A binder to this site on the UPF0102 protein AUJ55_10695, from Pseudomonadota, faced a problem of mixed chemistry: leucines and valines that could be buried lay beside charged and hydroxyl groups that needed water or polar partners. All structures and binding changes described here came from computation rather than experiment.

Target sequence: MGLLSHLRGRRGEDQVAQHCQTLGWTILGRNLRGRRGEIDLLALDGEIVVSVEVRLRGTLDQALESLTPTKVRRWIQTTEEMQARFSELWDRSIRLDLLILDRHGRLEHLRNVVQNDPSHPF

Starting minibinder, 71 residues: SEEAEREVERLQRSDPRLSPRWLREGLAAVEAGDGDDGLTLADVEIAVEMLANVYSARKERVIEEDERRAQ

A model of the two together, with the target as the first chain:
């Protein structure tokens, strides 16, 4: 990994964190590891726990193509692990948000992209 | 498999924006049964619904930007 690639990656992580702080969210953690996956950022938006998936791709279509069904399942599973692991999260609603950064530094925030089925709660 | 291809066609017919390659990769993971972490058809359907939500949210954002630029 070259220096420019490393700097772009770090700049992307800083941009995501700054975006969430600008929204008034409290960041609970970053790069949280679960059994089979990782949460890029976990935060509080008021009473709601927000699990954030960050995709760095050249276009939205490329970002979505890379987010395979297996990765979506991992994201959901790992989010459930975090809620189970931390008792202060047990009674809170969970929302899954997608943040996409393109190669020009533009950020697209897509809220609540995975909705909870009442018959299959988180 | 023939069953998997029928599901790809069914899902793509309901939402033509879905990539056949993306769908095939998800359904292949169901057929492979990756140990304890194998996918179900329900897992694939959840991922399909996620993409539908993203495309809908993106469409609304583009409309808002076009309206802002037109003013």
């Amino acid at each position: 990994m070259g220096l420019l690639s490393h700097l772009r990656g770090r700049r992307g992580e800083d941009q995501v964190a700054q975006h969430c702080q600008t929204l008034g969210w409290t960041i609970l953690g970053r790069n949280l590891r679960g059994r089979r996956g990782e949460i890029d950022l976990l935060a509080l938006d008021g009473e709601i726990v927000v699990s954030v998936e960050v995709r760095l791709r050249g276009t939205l279509d490329q970002a979505l193509e890379s987010l395979t069904p297996t990765k979506v399942r991992r994201w959901i599973q790992t989010t459930e692990e975090m809620q189970a692991r931390f008792s202060e999260l047990w009674d809170r609603s969970i929302r899954l948000d997608l943040l996409i950064l393109d190669r020009h530094g533009r950020l697209e925030h897509l809220r609540n992209v995975v909705q909870n089925d009442p018959s299959h709660p988180f | 498999s023939e069953e998997a291809e029928r599901e790809v066609e069914r899902l793509q017919r309901s939402d033509p924006r879905l990539s056949p390659r993306w769908l095939r990769e998800g359904l292949a993971a169901v057929e492979a049964g990756d140990g304890d972490d194998g996918l179900t058809l329900a897992d694939v359907e959840i991922a399909v619904e996620m993409l539908a939500n993203v495309y809908s949210a993106r469409k609304e954002r583009v409309i808002e930007e076009d309206e802002r630029r037109a003013q």

Initially, the binder's third helix laid Ala47, Met50, Leu51 and Val54 across a nonpolar patch including target Leu64, Leu67, Pro69, Val72 and Val113. Trp22, in its second helix, hydrogen-bonded to the target backbone, while the acidic loop between these helices met target arginines. Each trial applied swaps to the best binder so far, called the reference.

## Trial 1: Arg21Leu + Met50Trp

Together, these swaps were predicted to weaken binding. In the third helix, tryptophan kept methionine's partners and added target Leu64 and Trp75. In the second, leucine gave up arginine's salt bridge to target Glu65, which also lost contact with binder Ser19 and Trp22. These losses may have outweighed the extra packing, though neither swap was tested alone.

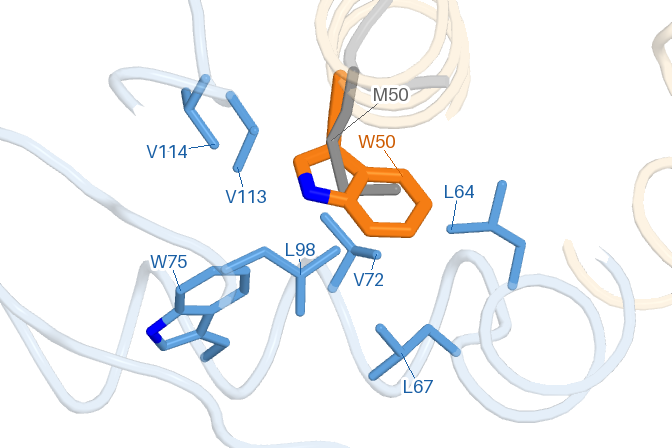
Met50Trp is shown with the old side chain gray, the new one orange, and target residues including Leu64, Leu67 and Trp75 blue. Only one of the repeated predictions is pictured each time, with dashes for its possible hydrogen bonds; the text follows the consensus of the predictions, so the two can differ.

## Trial 2: Ile46Thr + Ala47Tyr

This third-helix pair was predicted to weaken binding greatly. Position 46 only grazed the target with either residue. Tyrosine kept alanine's contacts with target Pro69 and Val72, reached Thr68 and hydrogen-bonded to the Leu67 backbone. Binder Trp22 lost those last two contacts, suggesting that the rings competed for space.

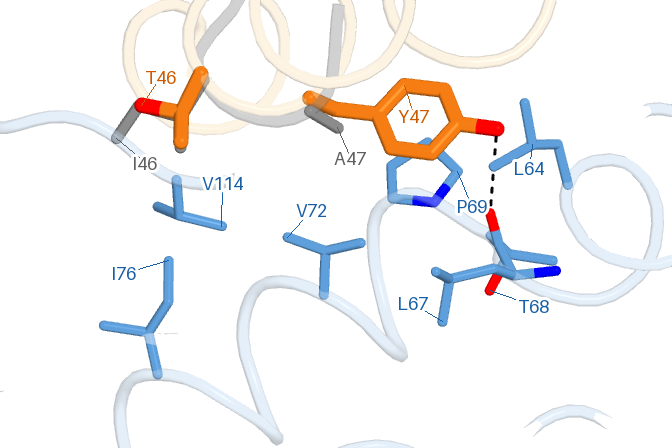
Ile46Thr + Ala47Tyr appears beside target Leu67, Thr68, Pro69, Val72 and Ile76.

## Trial 3: Glu25Leu + Arg58Ile

Predicted binding stayed about the same. Second-helix position 25 still just brushed target Thr68. In the third helix, isoleucine retained arginine's packing against target Leu60 and added Leu110, but the extra nonpolar contact brought no evident net benefit.

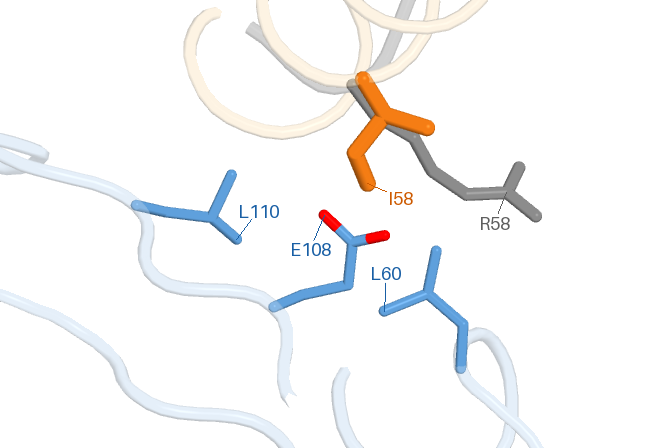
Arg58Ile is drawn with target Leu60, Glu108 and Leu110.

## Trial 4: Glu25Ile + Ala47Ile

The two isoleucines were predicted to weaken binding. Ile25 settled against target Thr68, and Ile47 extended alanine's contacts to target Arg73. However, the binder shifted, and its Trp22 lost packing against target Glu65 and Thr68. A branched side chain at 47 may have been too bulky for the original fit.

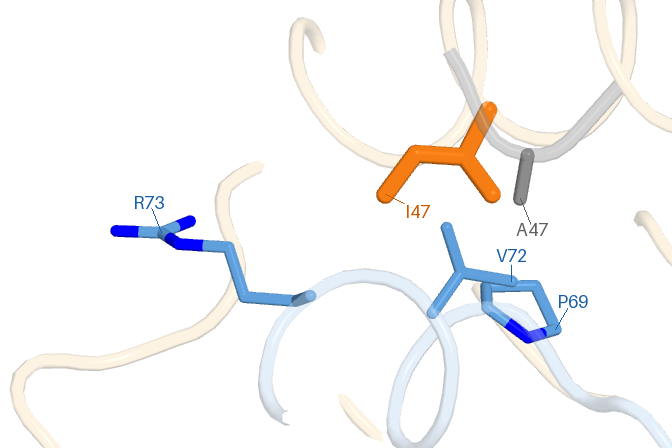
Ala47Ile is shown with target Pro69, Val72 and Arg73.

## Trial 5: Ala29Pro + Gly38Pro

Modelled binding weakened sharply with these prolines. Previously, second-helix Ala29 had lightly touched target Thr70, and the backbone of loop residue Gly38 had hydrogen-bonded to target Arg73. The variant could not be placed reliably. Proline lacks the amide hydrogen that helices use, so disruption at 29 was plausible, but this trial could not separate the swaps.

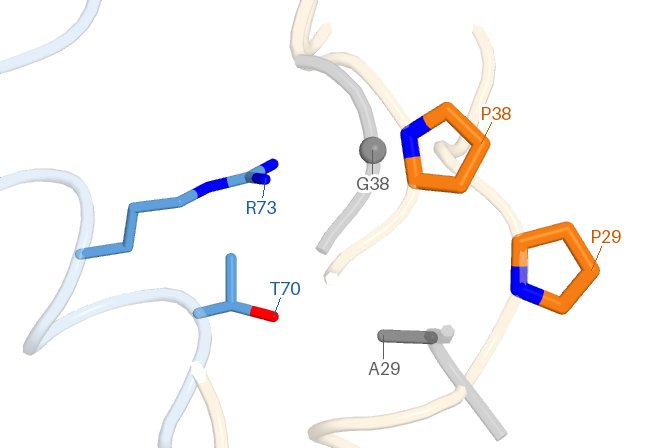
Ala29Pro + Gly38Pro appears with target Thr70 and Arg73.

## Trial 6: Ala29Leu

This single swap was predicted to weaken binding severely, and no dependable complex emerged. Although alanine had scarcely contacted target Thr70, its small size probably mattered: a position can contribute little contact yet leave no room for a larger residue.

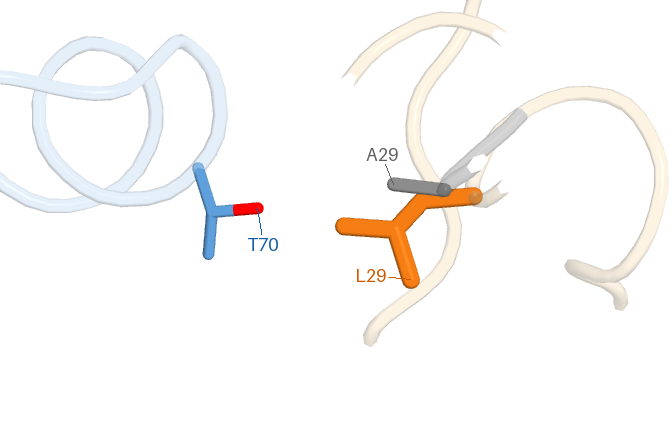
Ala29Leu is drawn beside target Thr70.

## Trial 7: Glu25Leu

On its own, Glu25Leu left predicted binding essentially unchanged. Leucine, like glutamate, only skimmed target Thr68, suggesting that the charge contributed little in this reference.

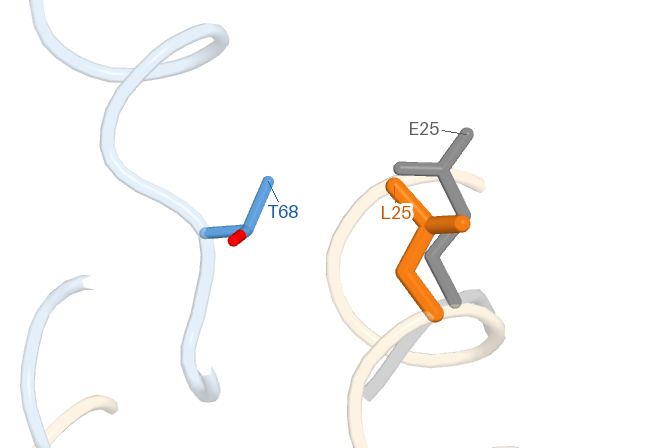
Glu25Leu is shown near target Thr68.

## Trial 8: Glu25Pro

Proline at the same position was predicted to weaken binding. The light contact with target Thr68 disappeared, binder Ser19 lost its hydrogen bond to target Glu65, and binder Leu39 left target Thr70. Since leucine had been tolerated, distortion of the second helix was a likelier cause than loss of charge.

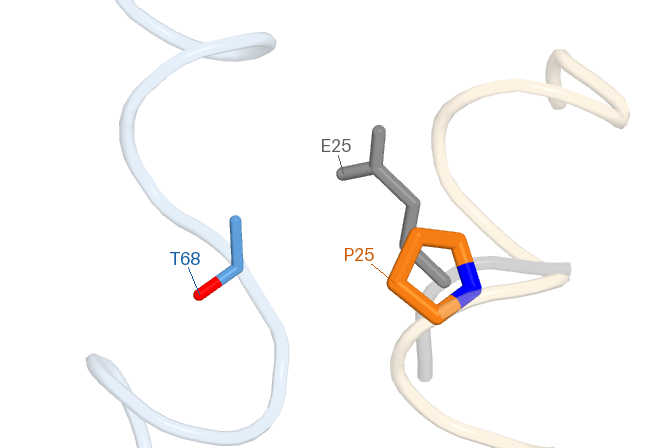
Glu25Pro appears alongside target Thr68.

## Trial 9: Gly38Asp

The prediction for this loop swap was little change in binding. Aspartate preserved glycine's backbone hydrogen bond to target Arg73. Neighbouring binder Asp37 traded a salt bridge with target Arg74 for a hydrogen bond to Gln77. Glycine's flexibility seemed dispensable.

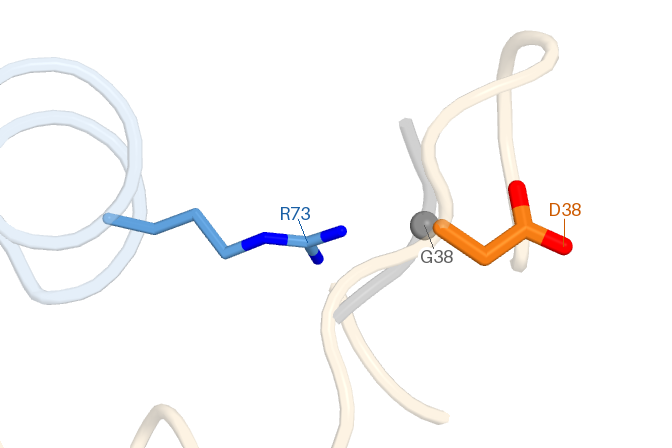
Gly38Asp is drawn with target Arg73.

## Trial 10: Ala47Pro

Ala47Pro was predicted to weaken binding drastically. Alanine had nestled against target Pro69 and Val72, whereas the variant had no trustworthy bound arrangement. Proline probably disturbed the helix carrying most of the nonpolar interface.

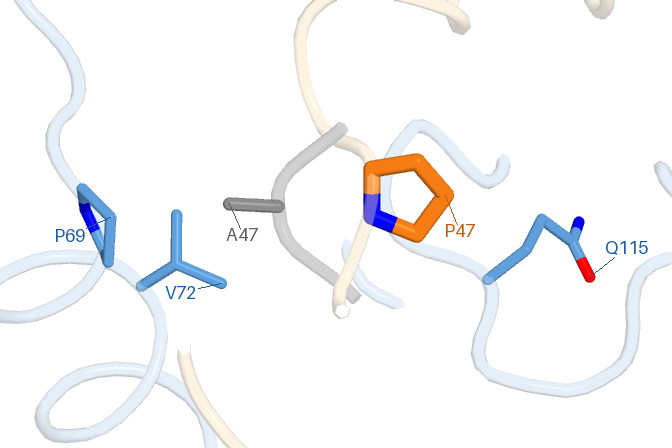
Ala47Pro is shown with target Pro69, Val72 and Gln115.

## Trial 11: Gly38Pro

Alone, Gly38Pro was predicted to strengthen binding, and this variant replaced the starting design as the reference. The backbone hydrogen bond to target Arg73 persisted. Binder Asp37 again exchanged target Arg74 for Gln77, but now also formed a salt bridge with Arg73, while binder Leu39 lost target Thr70.

Proline restricts backbone rotation and may have held the loop in a useful shape, as glycine and aspartate could not. The result also pointed to Ala29Pro as the damaging swap in trial 5.

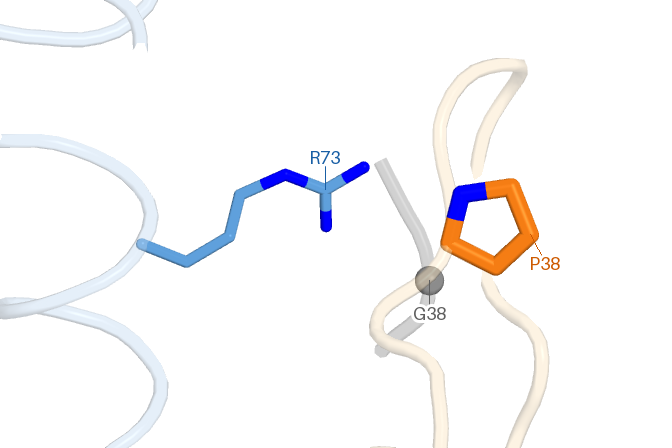
Gly38Pro appears beside target Arg73.

## Trial 12: Glu3Ala + Leu39Phe

Computed binding strengthened again, and both swaps entered the reference. First-helix position 3 made no lasting target contact before or after. In the loop, phenylalanine kept leucine's packing against target Pro69 and Arg73 and regained Thr70. Binder Glu25 also gained hydrogen bonds to target Thr68 and Thr70. The broad ring may have seated this region better, although its effect was not isolated.

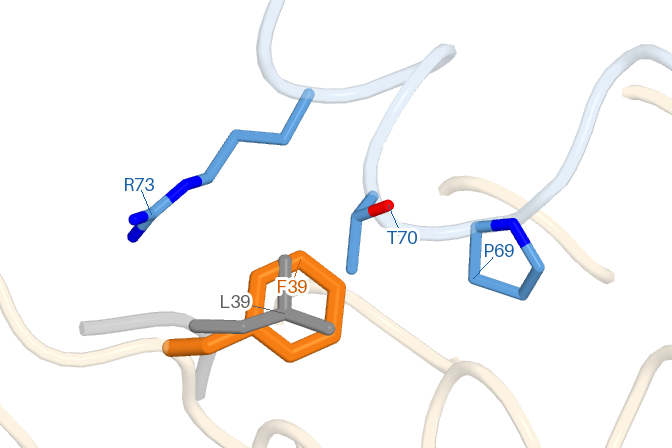
Leu39Phe is drawn with target Pro69, Thr70 and Arg73.

## Trial 13: Asp36Thr + Phe39Asp

These loop swaps were predicted to weaken binding greatly, leaving the binder's placement uncertain. Threonine could not replace aspartate's salt bridge to target Arg36. At 39, a short carboxylate replaced the ring covering target Pro69, Thr70 and Arg73. Either loss could have contributed.

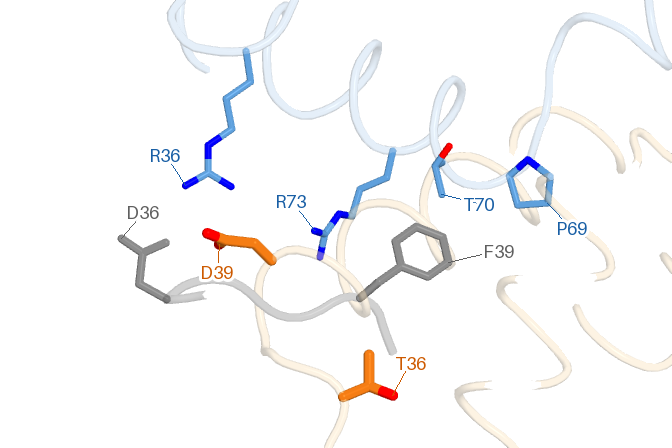
Asp36Thr + Phe39Asp is overlaid on the earlier design's pose, with target Arg36, Pro69, Thr70 and Arg73.

## Trial 14: Ser19Asn + Ala29Tyr

Much weaker binding was predicted for this pair. Loop residue Ser19 had hydrogen-bonded to target Glu65, and Ala29 had grazed target Thr70, but no reliable complex revealed the new contacts. Crowding at 29 would fit the leucine result, though asparagine may have shared the blame.

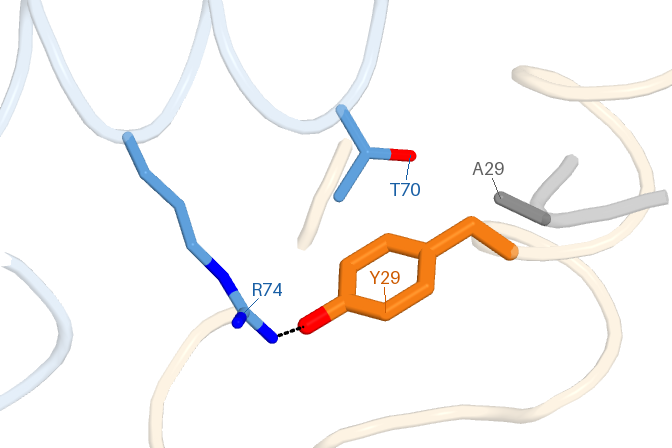
Ala29Tyr is shown near target Thr70 and Arg74.

## Trial 15: Trp22Phe + Asp36Tyr

The combination was predicted to weaken binding. Phenylalanine still lay against target Thr68 and Pro69 but, lacking tryptophan's ring NH, lost the hydrogen bonds to the target backbone at Leu64 and Leu67. Tyrosine reduced the salt bridge with target Arg36 to a glancing contact. Each swap thus removed polar interactions, a plausible source of the decline.

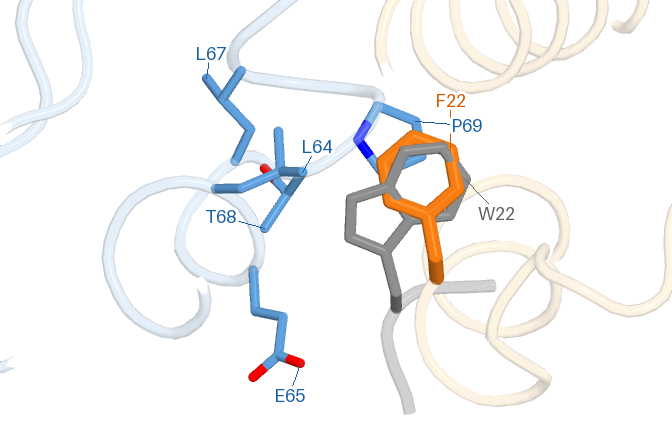
Trp22Phe appears with target Leu64, Glu65, Leu67, Thr68 and Pro69.

## Trial 16: Tyr55Trp + Arg58Tyr

Predicted binding held roughly steady with these third-helix swaps. Tryptophan rested on target Leu64 as tyrosine had. The new Tyr58 kept arginine's packing against target Leu60 and Glu108 without the salt bridge to Glu108, suggesting that this charge pair was not essential.

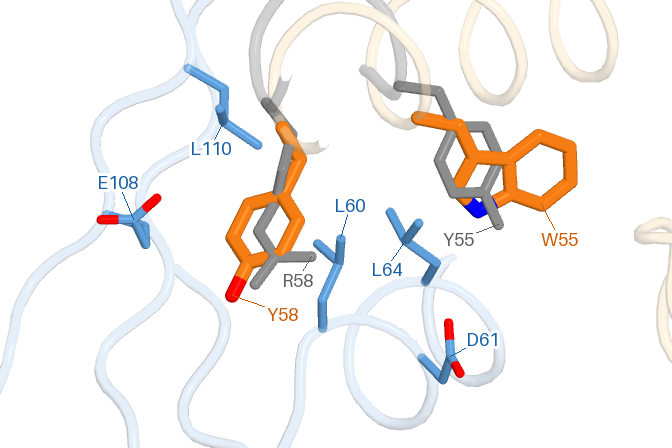
Tyr55Trp + Arg58Tyr is drawn with target Leu60, Leu64 and Glu108.

## Trial 17: Pro38Gly + Phe39Leu

Restoring the original loop was predicted to weaken binding. Both positions kept their target partners, and binder Asp37 regained target Arg74, but binder Glu25 lost hydrogen bonds to target Thr68 and the Thr70 backbone. Because binder Ala3 remained, this trial isolated the value of the loop pair, which perhaps acted by positioning nearby residues.

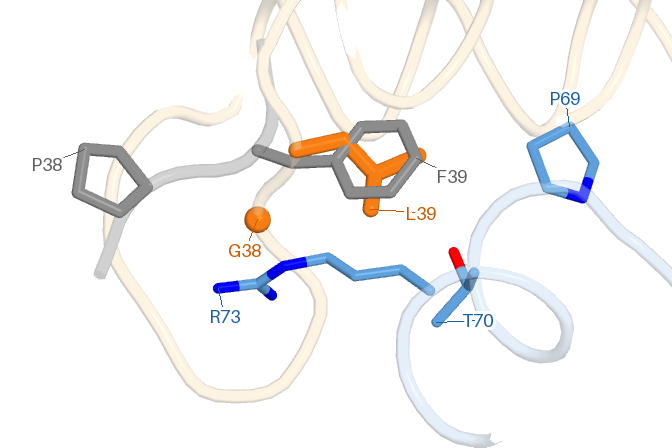
Pro38Gly + Phe39Leu is shown with target Pro69, Thr70 and Arg73.

## Trial 18: Leu51Tyr + Arg61Asn

These third-helix swaps were predicted to strengthen binding, and both were kept. Tyrosine retained leucine's packing against target Leu64. Where arginine had made no consistent contact, the shorter asparagine hydrogen-bonded to the backbone of target His109, and binder Ala57 gained contact with target Leu110. This end of the helix may have fitted more closely, but neither swap could be credited alone.

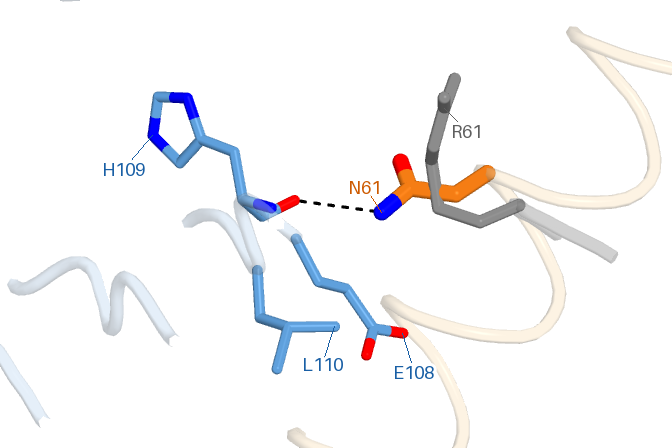
Arg61Asn appears beside target Glu108, His109 and Leu110.

## What the predictions favored

The best design carried Glu3Ala + Gly38Pro + Leu39Phe + Leu51Tyr + Arg61Asn. It was predicted to bind far more strongly than the start, with a confidently modelled interface.

Final sequence: SEAAEREVERLQRSDPRLSPRWLREGLAAVEAGDGDDPFTLADVEIAVEMYANVYSARKENVIEEDERRAQ

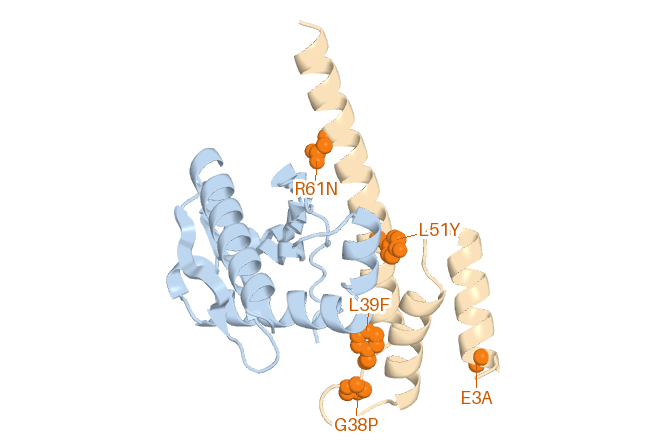
The whole final complex shows the target in pale blue and the binder in pale orange, with side chains that differ from the start as orange spheres.

The predictions favored a hydrophobic third-helix face, with binder Met50, Tyr51, Val54 and Tyr55 covering the target's leucines and valines. Around it, binder Trp22, Asn53 and Asn61 hydrogen-bonded to the target backbone, and binder Ser19 and Glu25 served target Glu65 and the two threonines, respectively. The preferred loop combined rigid Pro38 and aromatic Phe39, while acidic binder residues 36, 37 and 43 paired with target Arg36 and Arg73.

Binder positions 55 and 58 tolerated other large side chains, whereas 29 and 47 fared best as alanine. The predictions argued against bulk at those two alanines, proline within the contacting helices, and removing polar contacts at 21, 22 or 36, although much of that evidence came from paired swaps.